The target was a putative bacterial phosphohistidine phosphatase, possibly a single domain of it.

Target sequence: MPASDSVDLFLFRHGIAAERDHGQDHPDRPLTLRGVQRTLAVANRLRALGYRADQILCSPYRRAAETADLAVQAGLASQARIESTLAPGRDPRPLLRSLHGRCLLVGHEPDLSALAAALIGAAPGSLRLRKAGFCHLRWDALLDDPFGHAELQALLKPRLLIPCSD

Starting nanobody, numbered sequentially along the chain: EVQLVESGGGVVQPGGSLRLSCAASGFTLSDYNMYWYRQAAGIERELIASISADGETEYADSVKGRFTISRDNSENTMYLQMNSLRAEDTGLYYCVKFAYDGVDPTFGAPVWGQGTLVTVSS

Nothing was measured in a lab: every structure and outcome was computed.

## Variant 1: F98N, P105G, F107P

All three edits lay in the binder's CDR3. F98 had touched target V36, E66, D69 and L70, and P105 had made a backbone hydrogen bond with target I82. F107 had nestled among target C58, A65, A68, D69, A80 and I82. The variant was predicted to impair binding severely and had no reliable pose. Losing two aromatic rings may explain this, and proline also lacks a backbone NH for hydrogen bonding.

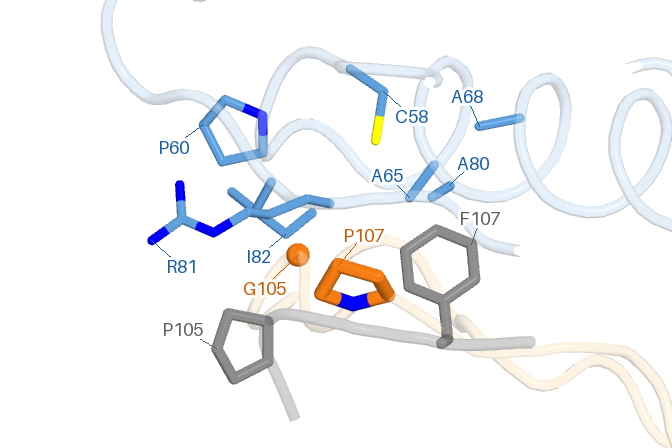
F107P and P105G overlaid on the earlier pose near target C58, A80 and I82, with old side chains gray, new ones orange and target residues blue. In every panel, a dashed line is a polar contact in that particular model; the text follows the consensus of the predictions, so the two can differ.

## Variant 2: A99V, T106E

In CDR3, the backbone of A99 had hydrogen-bonded to target D69, while T106 had rested on target Q79. Together, the edits were predicted to impair binding greatly. No dependable pose emerged, but branched valine may have crowded the backbone bond, or glutamate may have been unwelcome near an acidic patch.

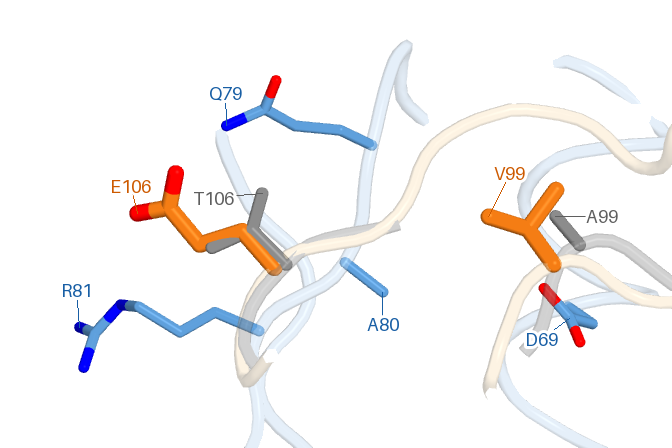
T106E and A99V with target D69, Q79 and R81.

## Variant 3: Y59N, G108F

Y59 in CDR2 had only grazed target L33, and G108 in CDR3 had lightly brushed target D69, V72, S78 and Q79. This pair was predicted to impair binding sharply, leaving the binder's placement uncertain. A glycine so near the target may have had no room for a ring.

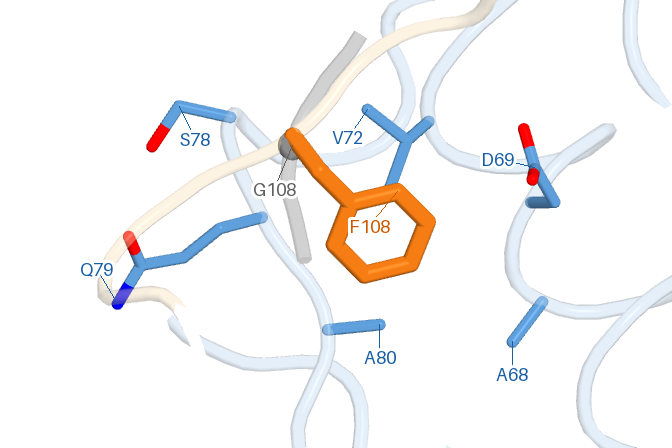
G108F overlaid on the earlier pose beside target D69, V72, S78 and Q79.

## Variant 4: A53W, A99G, F107L

A53 in CDR2 had made no consistent contact. In CDR3, A99 had bonded to target D69, and F107 had filled the target pocket around C58, A65 and I82. The combination was predicted to impair binding heavily. Without a trustworthy pose the cause stayed open, though leucine may have underfilled the pocket and glycine loosened the loop.

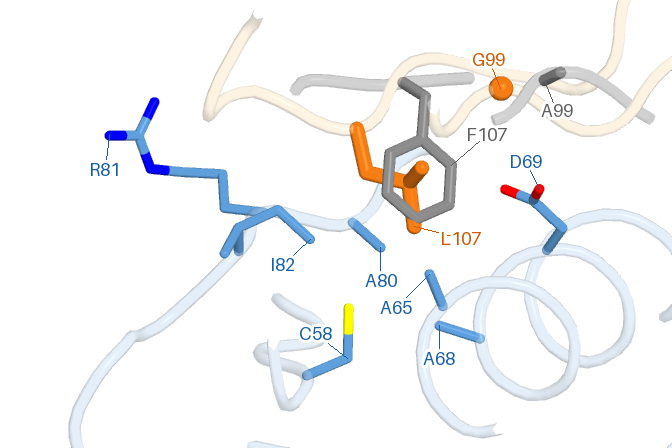
F107L and A99G with target C58, A65, D69 and I82.

## Variant 5: N33M, Y100V

N33 in CDR1 had leaned on target P30. Y100 in CDR3 had lain against target R62 and A65, its backbone bonded to target D69. Replacing both was predicted to impair binding severely. The complex could not be modelled with confidence, perhaps because valine was too short to cover the surface that tyrosine had.

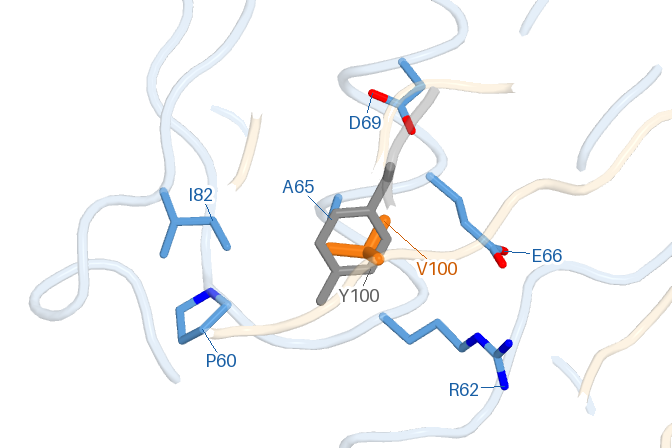
Y100V with target R62, A65 and D69.

## Variant 6: A99L, Y100M, G108K

Within CDR3, A99 and Y100 had both held target D69 through their backbones, and G108 had skimmed target D69 and V72. These edits were predicted to impair binding greatly, and the starting design remained the running best. No pose was convincing. Larger side chains at 99 and 108 may have pushed the loop off the target helix.

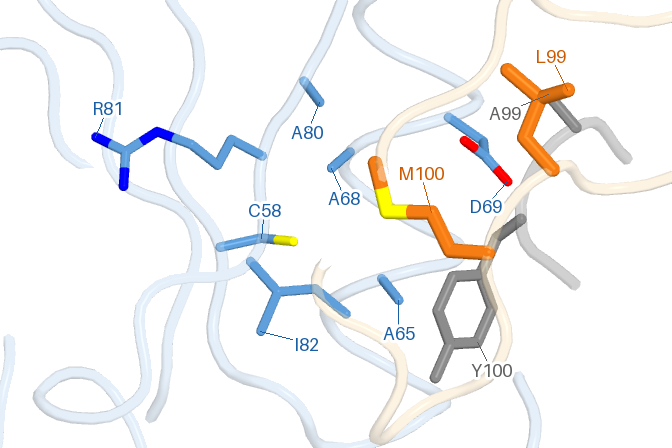
Y100M and A99L with target A65, A68 and D69.

## Variant 7: E58L, F98A

E58 in CDR2 had touched target T32 and L33, hydrogen-bonding to the latter's backbone. F98 in CDR3 had pressed against target V36, E66, D69 and L70. The variant was predicted to improve binding greatly and became the running best.

The pose shifted. L58 met target L33, V36 and Q37, while A98 only grazed target D69. Binder Y35 gained target L70 and Q73, and binder L47 traded its contacts with target L33 and V36 and its bond to Q37 for contact with L40. Leucine probably suited the largely nonpolar patch, and a smaller residue 98 may have let the binder resettle, but neither edit was tested alone.

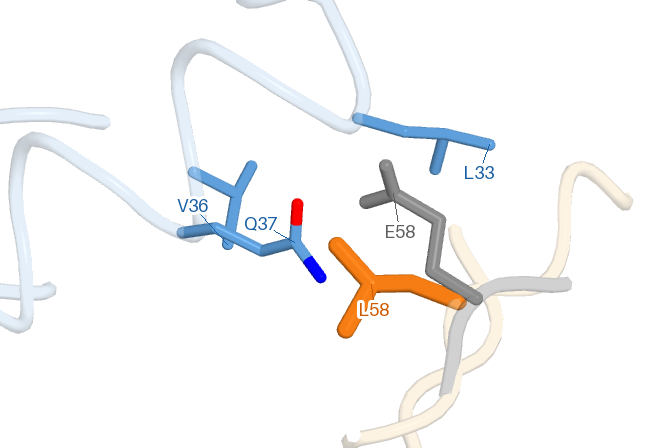
E58L, with the old binder overlaid on the new pose, beside target L33, V36 and Q37.

## Variant 8: L58I, A99K, F107L

L58 in CDR2 had covered target L33, V36 and Q37. In CDR3, A99 had bonded to target D69, and F107 had touched target C58, A65, A80 and I82. The three edits were predicted to impair binding sharply and gave no reliable pose. Although lysine could in principle pair with aspartate, it may not have fitted here, and leucine may have filled the pocket poorly.

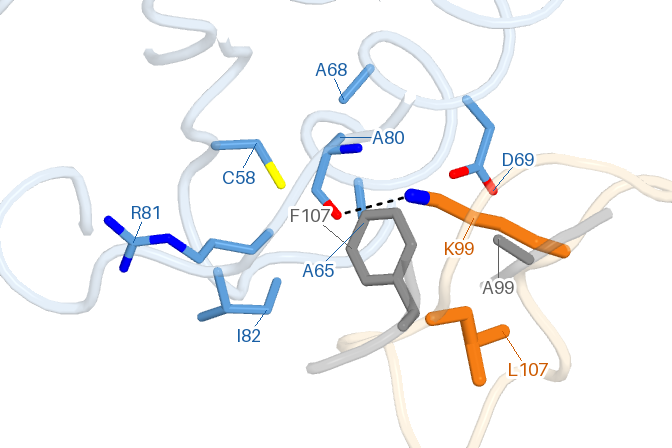
F107L and A99K with target C58, D69, A80 and I82.

## Variant 9: A53W, P105K

A53 in CDR2 had lacked a steady partner, whereas P105 in CDR3 had touched target I82 and shared a backbone bond with it. Predicted to improve binding, both edits were carried into the running best.

W53 lay against target R62, and K105 only brushed target D28 and I82. Binder F107 gained target A68 and D69. Binder Y100 left target R62 and exchanged its bond to D69 for packing, while binder L58 lost target Q37. Tryptophan's broad ring suits arginine, which may have outweighed the lost bonds.

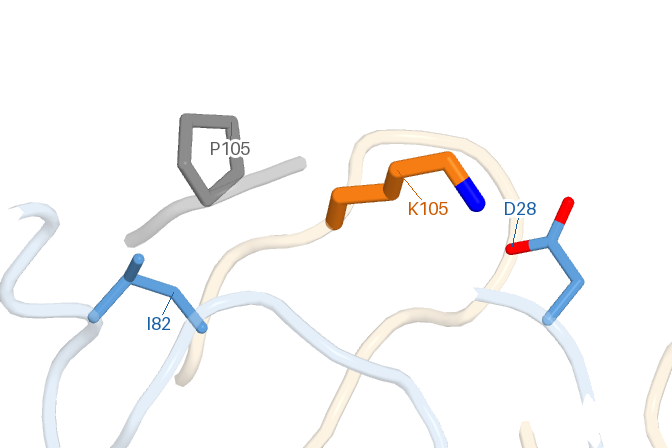
P105K with target D28 and I82.

## Variant 10: N33S, S52E, D54N

N33 in CDR1 had hydrogen-bonded to target E66. In CDR2, S52 had grazed target R62, and D54 had formed a salt bridge with it. This set was predicted to impair binding heavily. S33 lost steady contact, N54 lost the bridge, and E52 sat near the like charge of target E66. Poorer charge matching probably outweighed the return of binder Y100's bond to target D69.

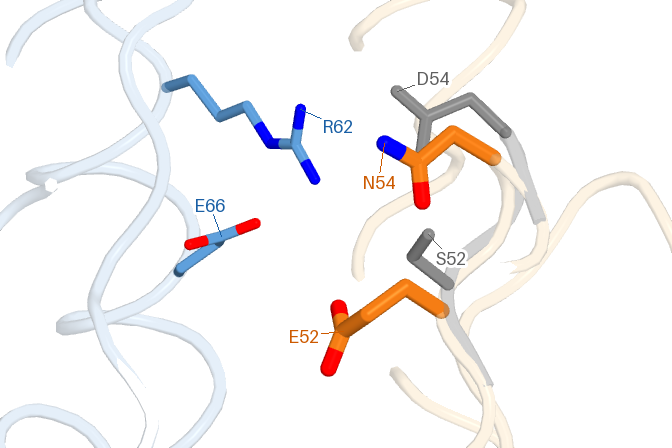
S52E and D54N with target R62 and E66.

## Variant 11: A98N, A99G, G102P

In CDR3, A98 had lightly touched target D69 and Q73, A99 had bonded to D69, and G102 had had no regular contact. The variant was predicted to impair binding severely. Yet N98, G99 and binder Y100 all hydrogen-bonded to target D69, while P102 stayed uninvolved and binder N33 lost its bond to target E66. The contacts did not explain so large an effect, though altered loop flexibility may have contributed.

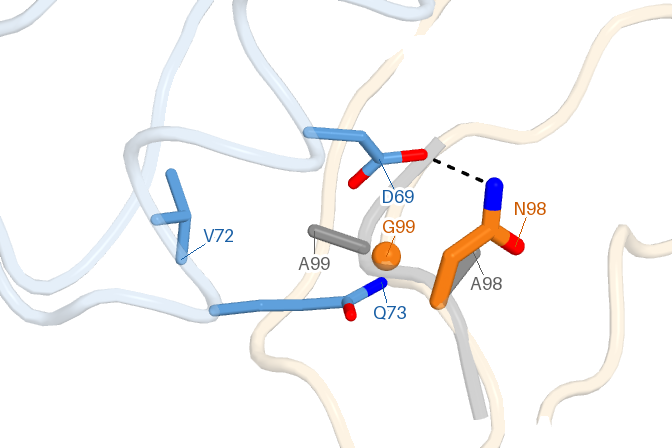
A98N and A99G with target D69, V72 and Q73.

## Variant 12: L58T, P110Q

L58 in CDR2 had rested on target L33 and V36, and P110 in CDR3 on target V72. Changing them was predicted to impair binding greatly. T58 kept only target L33, while Q110 reached target V72 and Q73. Both edits put polar groups against nonpolar side chains, a plausible cost, although the contacts changed little.

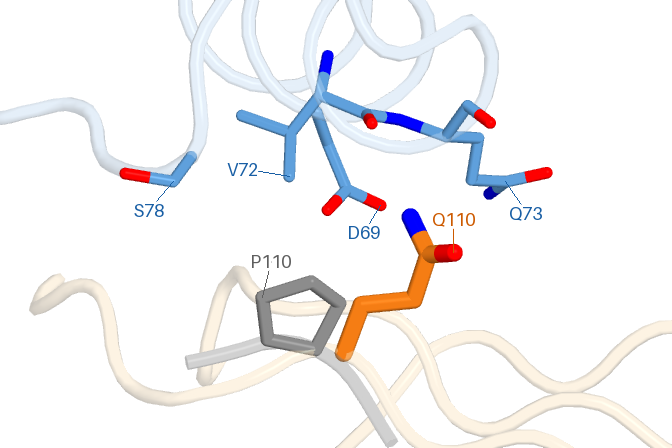
P110Q with target V72 and Q73.

## Variant 13: Y35L, E56V, F107N

Y35 in CDR1 had touched target L70 and Q73, E56 in CDR2 had skimmed target P30, and F107 in CDR3 had occupied its pocket. The edits were predicted to impair binding sharply, and no pose could be trusted. Polar asparagine was probably a poor match for the mostly nonpolar pocket, though losing the ring at 35 may also have mattered.

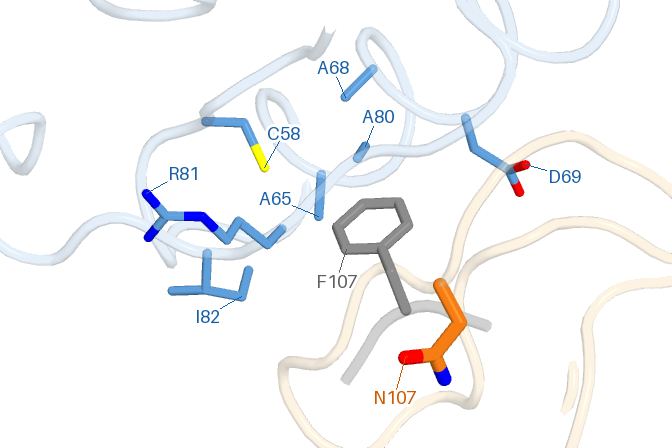
F107N overlaid on the earlier pose among target C58, A65, A68, A80 and I82.

## Variant 14: A98N, F107L

In CDR3, A98 had brushed target D69 and Q73, while F107 had spanned target C58, A65, A68, D69, A80, R81 and I82. This pair was predicted to impair binding heavily. N98 bonded to target D69, which binder Y100 no longer lay against. L107 kept only target A80, R81 and I82, suggesting that leucine reached the pocket's strand side but not the helix opposite.

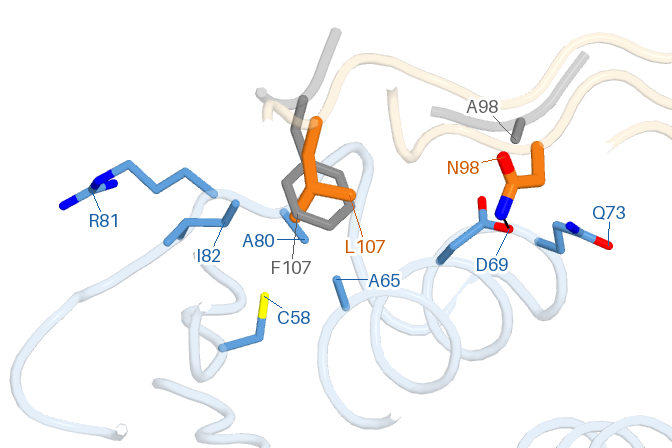
F107L and A98N with target D69, A80, R81 and I82.

## Variant 15: D54E, A98G, P110A

D54 in CDR2 had been salt-bridged to target R62. In CDR3, A98 had grazed target D69 and Q73, and P110 had sat on target V72. The variant was predicted to improve binding and took over as the running best.

E54 kept the bridge, and binder E56 added another to target R62. G98 and A110 made only light contact, but binder A99 now met target V72, and binder Y100 regained its backbone bond to target D69. The smaller residues may have let CDR3 settle closer while two acids shared the arginine, though the edits' separate effects remained unknown.

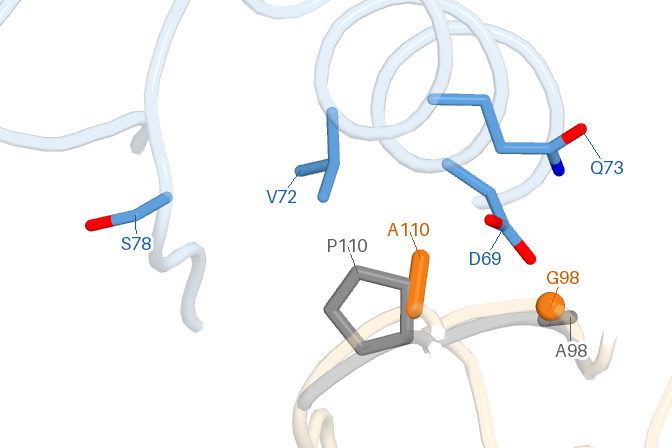
P110A and A98G with target D69, V72 and Q73.

## Variant 16: E56W, L58Y, F107M

In CDR2, E56 had paired with target R62 and L58 had touched target L33, while F107 had filled its pocket from CDR3. The edits were predicted to leave binding essentially unchanged and were not carried forward.

W56 lost the salt bridge, Y58 kept target L33, and M107 touched the same residues as phenylalanine. Binder G108 gained a backbone bond with target A80, and binder A99 and W112 picked up target D69 and Q73, respectively. Long, flexible methionine apparently spanned the pocket, and the added contacts may have offset the lost bridge.

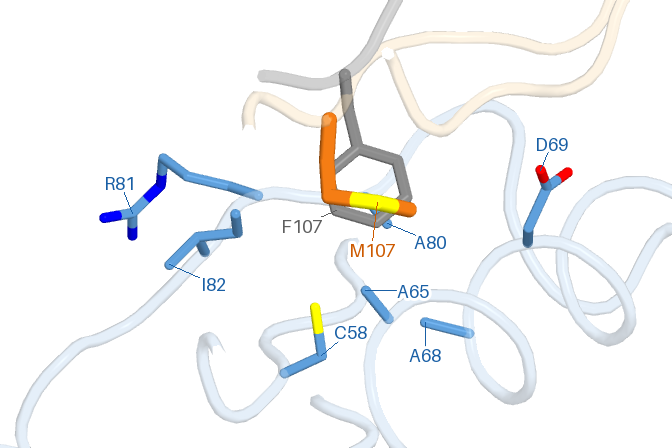
F107M among target C58, A65, A68, A80 and I82.

## Variant 17: Y35A, E56Y

Y35 in CDR1 had leaned on target Q73, and E56 in CDR2 had bridged to target R62. Replacing them was predicted to impair binding severely. Neither new residue made steady contact, and binder N33 lost its bond to target E66, although binder K105 gained a salt bridge with target D28. Since variant 16 had tolerated an aromatic residue at 56, Y35A was the likelier cause.

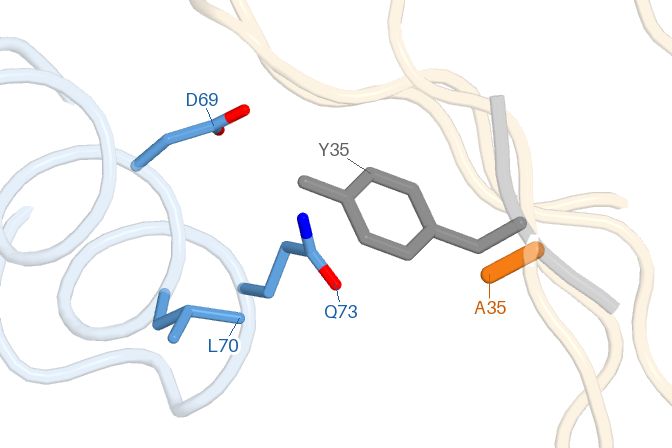
Y35A with target D69, L70 and Q73.

## Variant 18: Y35M, V96N

Y35 in CDR1 and V96 in CDR3 had both rested against target Q73. The variant was predicted to impair binding, so the running best stood. M35 still met target Q73, but N96 hardly did, and binder N33 again lost its bond to target E66. Tyrosine at 35 may have helped position that bond, and asparagine may have packed less well than valine.

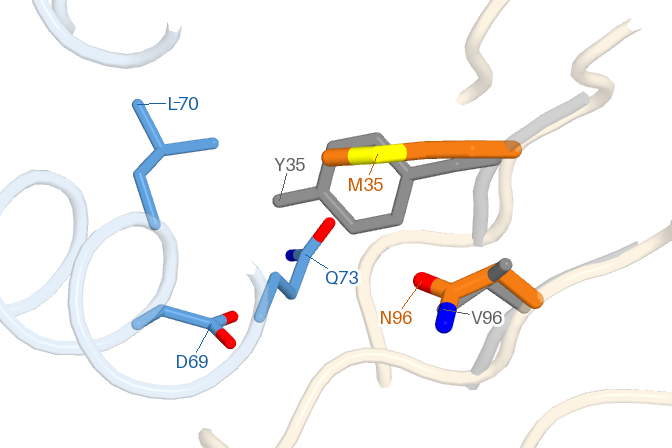
Y35M and V96N with target D69, L70 and Q73.

## What the predictions favored

The overall best was variant 15, which carried A53W, D54E, E58L, F98G, P105K and P110A. Together these were predicted to improve binding greatly over the start, with a confidently modelled interface.

Final sequence: EVQLVESGGGVVQPGGSLRLSCAASGFTLSDYNMYWYRQAAGIERELIASISWEGETLYADSVKGRFTISRDNSENTMYLQMNSLRAEDTGLYYCVKGAYDGVDKTFGAAVWGQGTLVTVSS

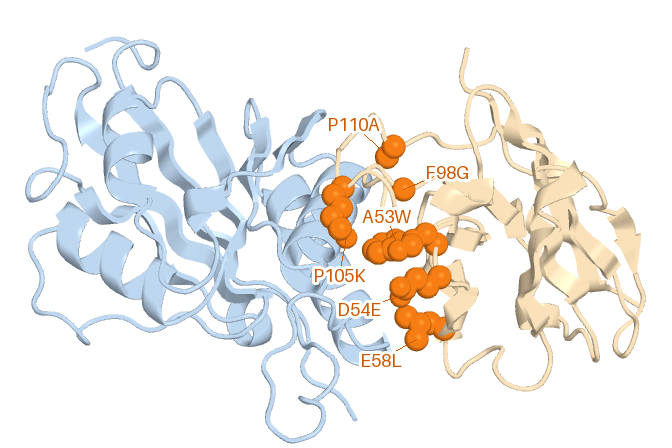
The whole final complex, with the target pale blue, the binder pale orange and side chains that differ from the start as orange spheres.

The predictions favored a large nonpolar side chain at binder 107, long enough to reach from target A80 and I82 across to A65 and A68. Phenylalanine and methionine did so, whereas every variant with leucine, asparagine or proline there fared poorly. Binder A99 and Y100 held target D69 through their backbones, best accompanied by glycine or alanine at 98.

Around target R62, the favored arrangement was tryptophan at binder 53 with acids at 54 and 56, although the acid at 56 appeared replaceable. Target L33 suited leucine at binder 58 and tolerated tyrosine. Binder Y35, V96 and framework Y37 gathered around target Q73, with Y37 also touching target L40, while binder N33 bonded to target E66.

The predictions argued against extra bulk at binder 99 or 108, asparagine at 98, loss of the rings at 35 and 100, and an acid at 52 beside target E66. Because every variant combined edits, these preferences were inferred rather than isolated.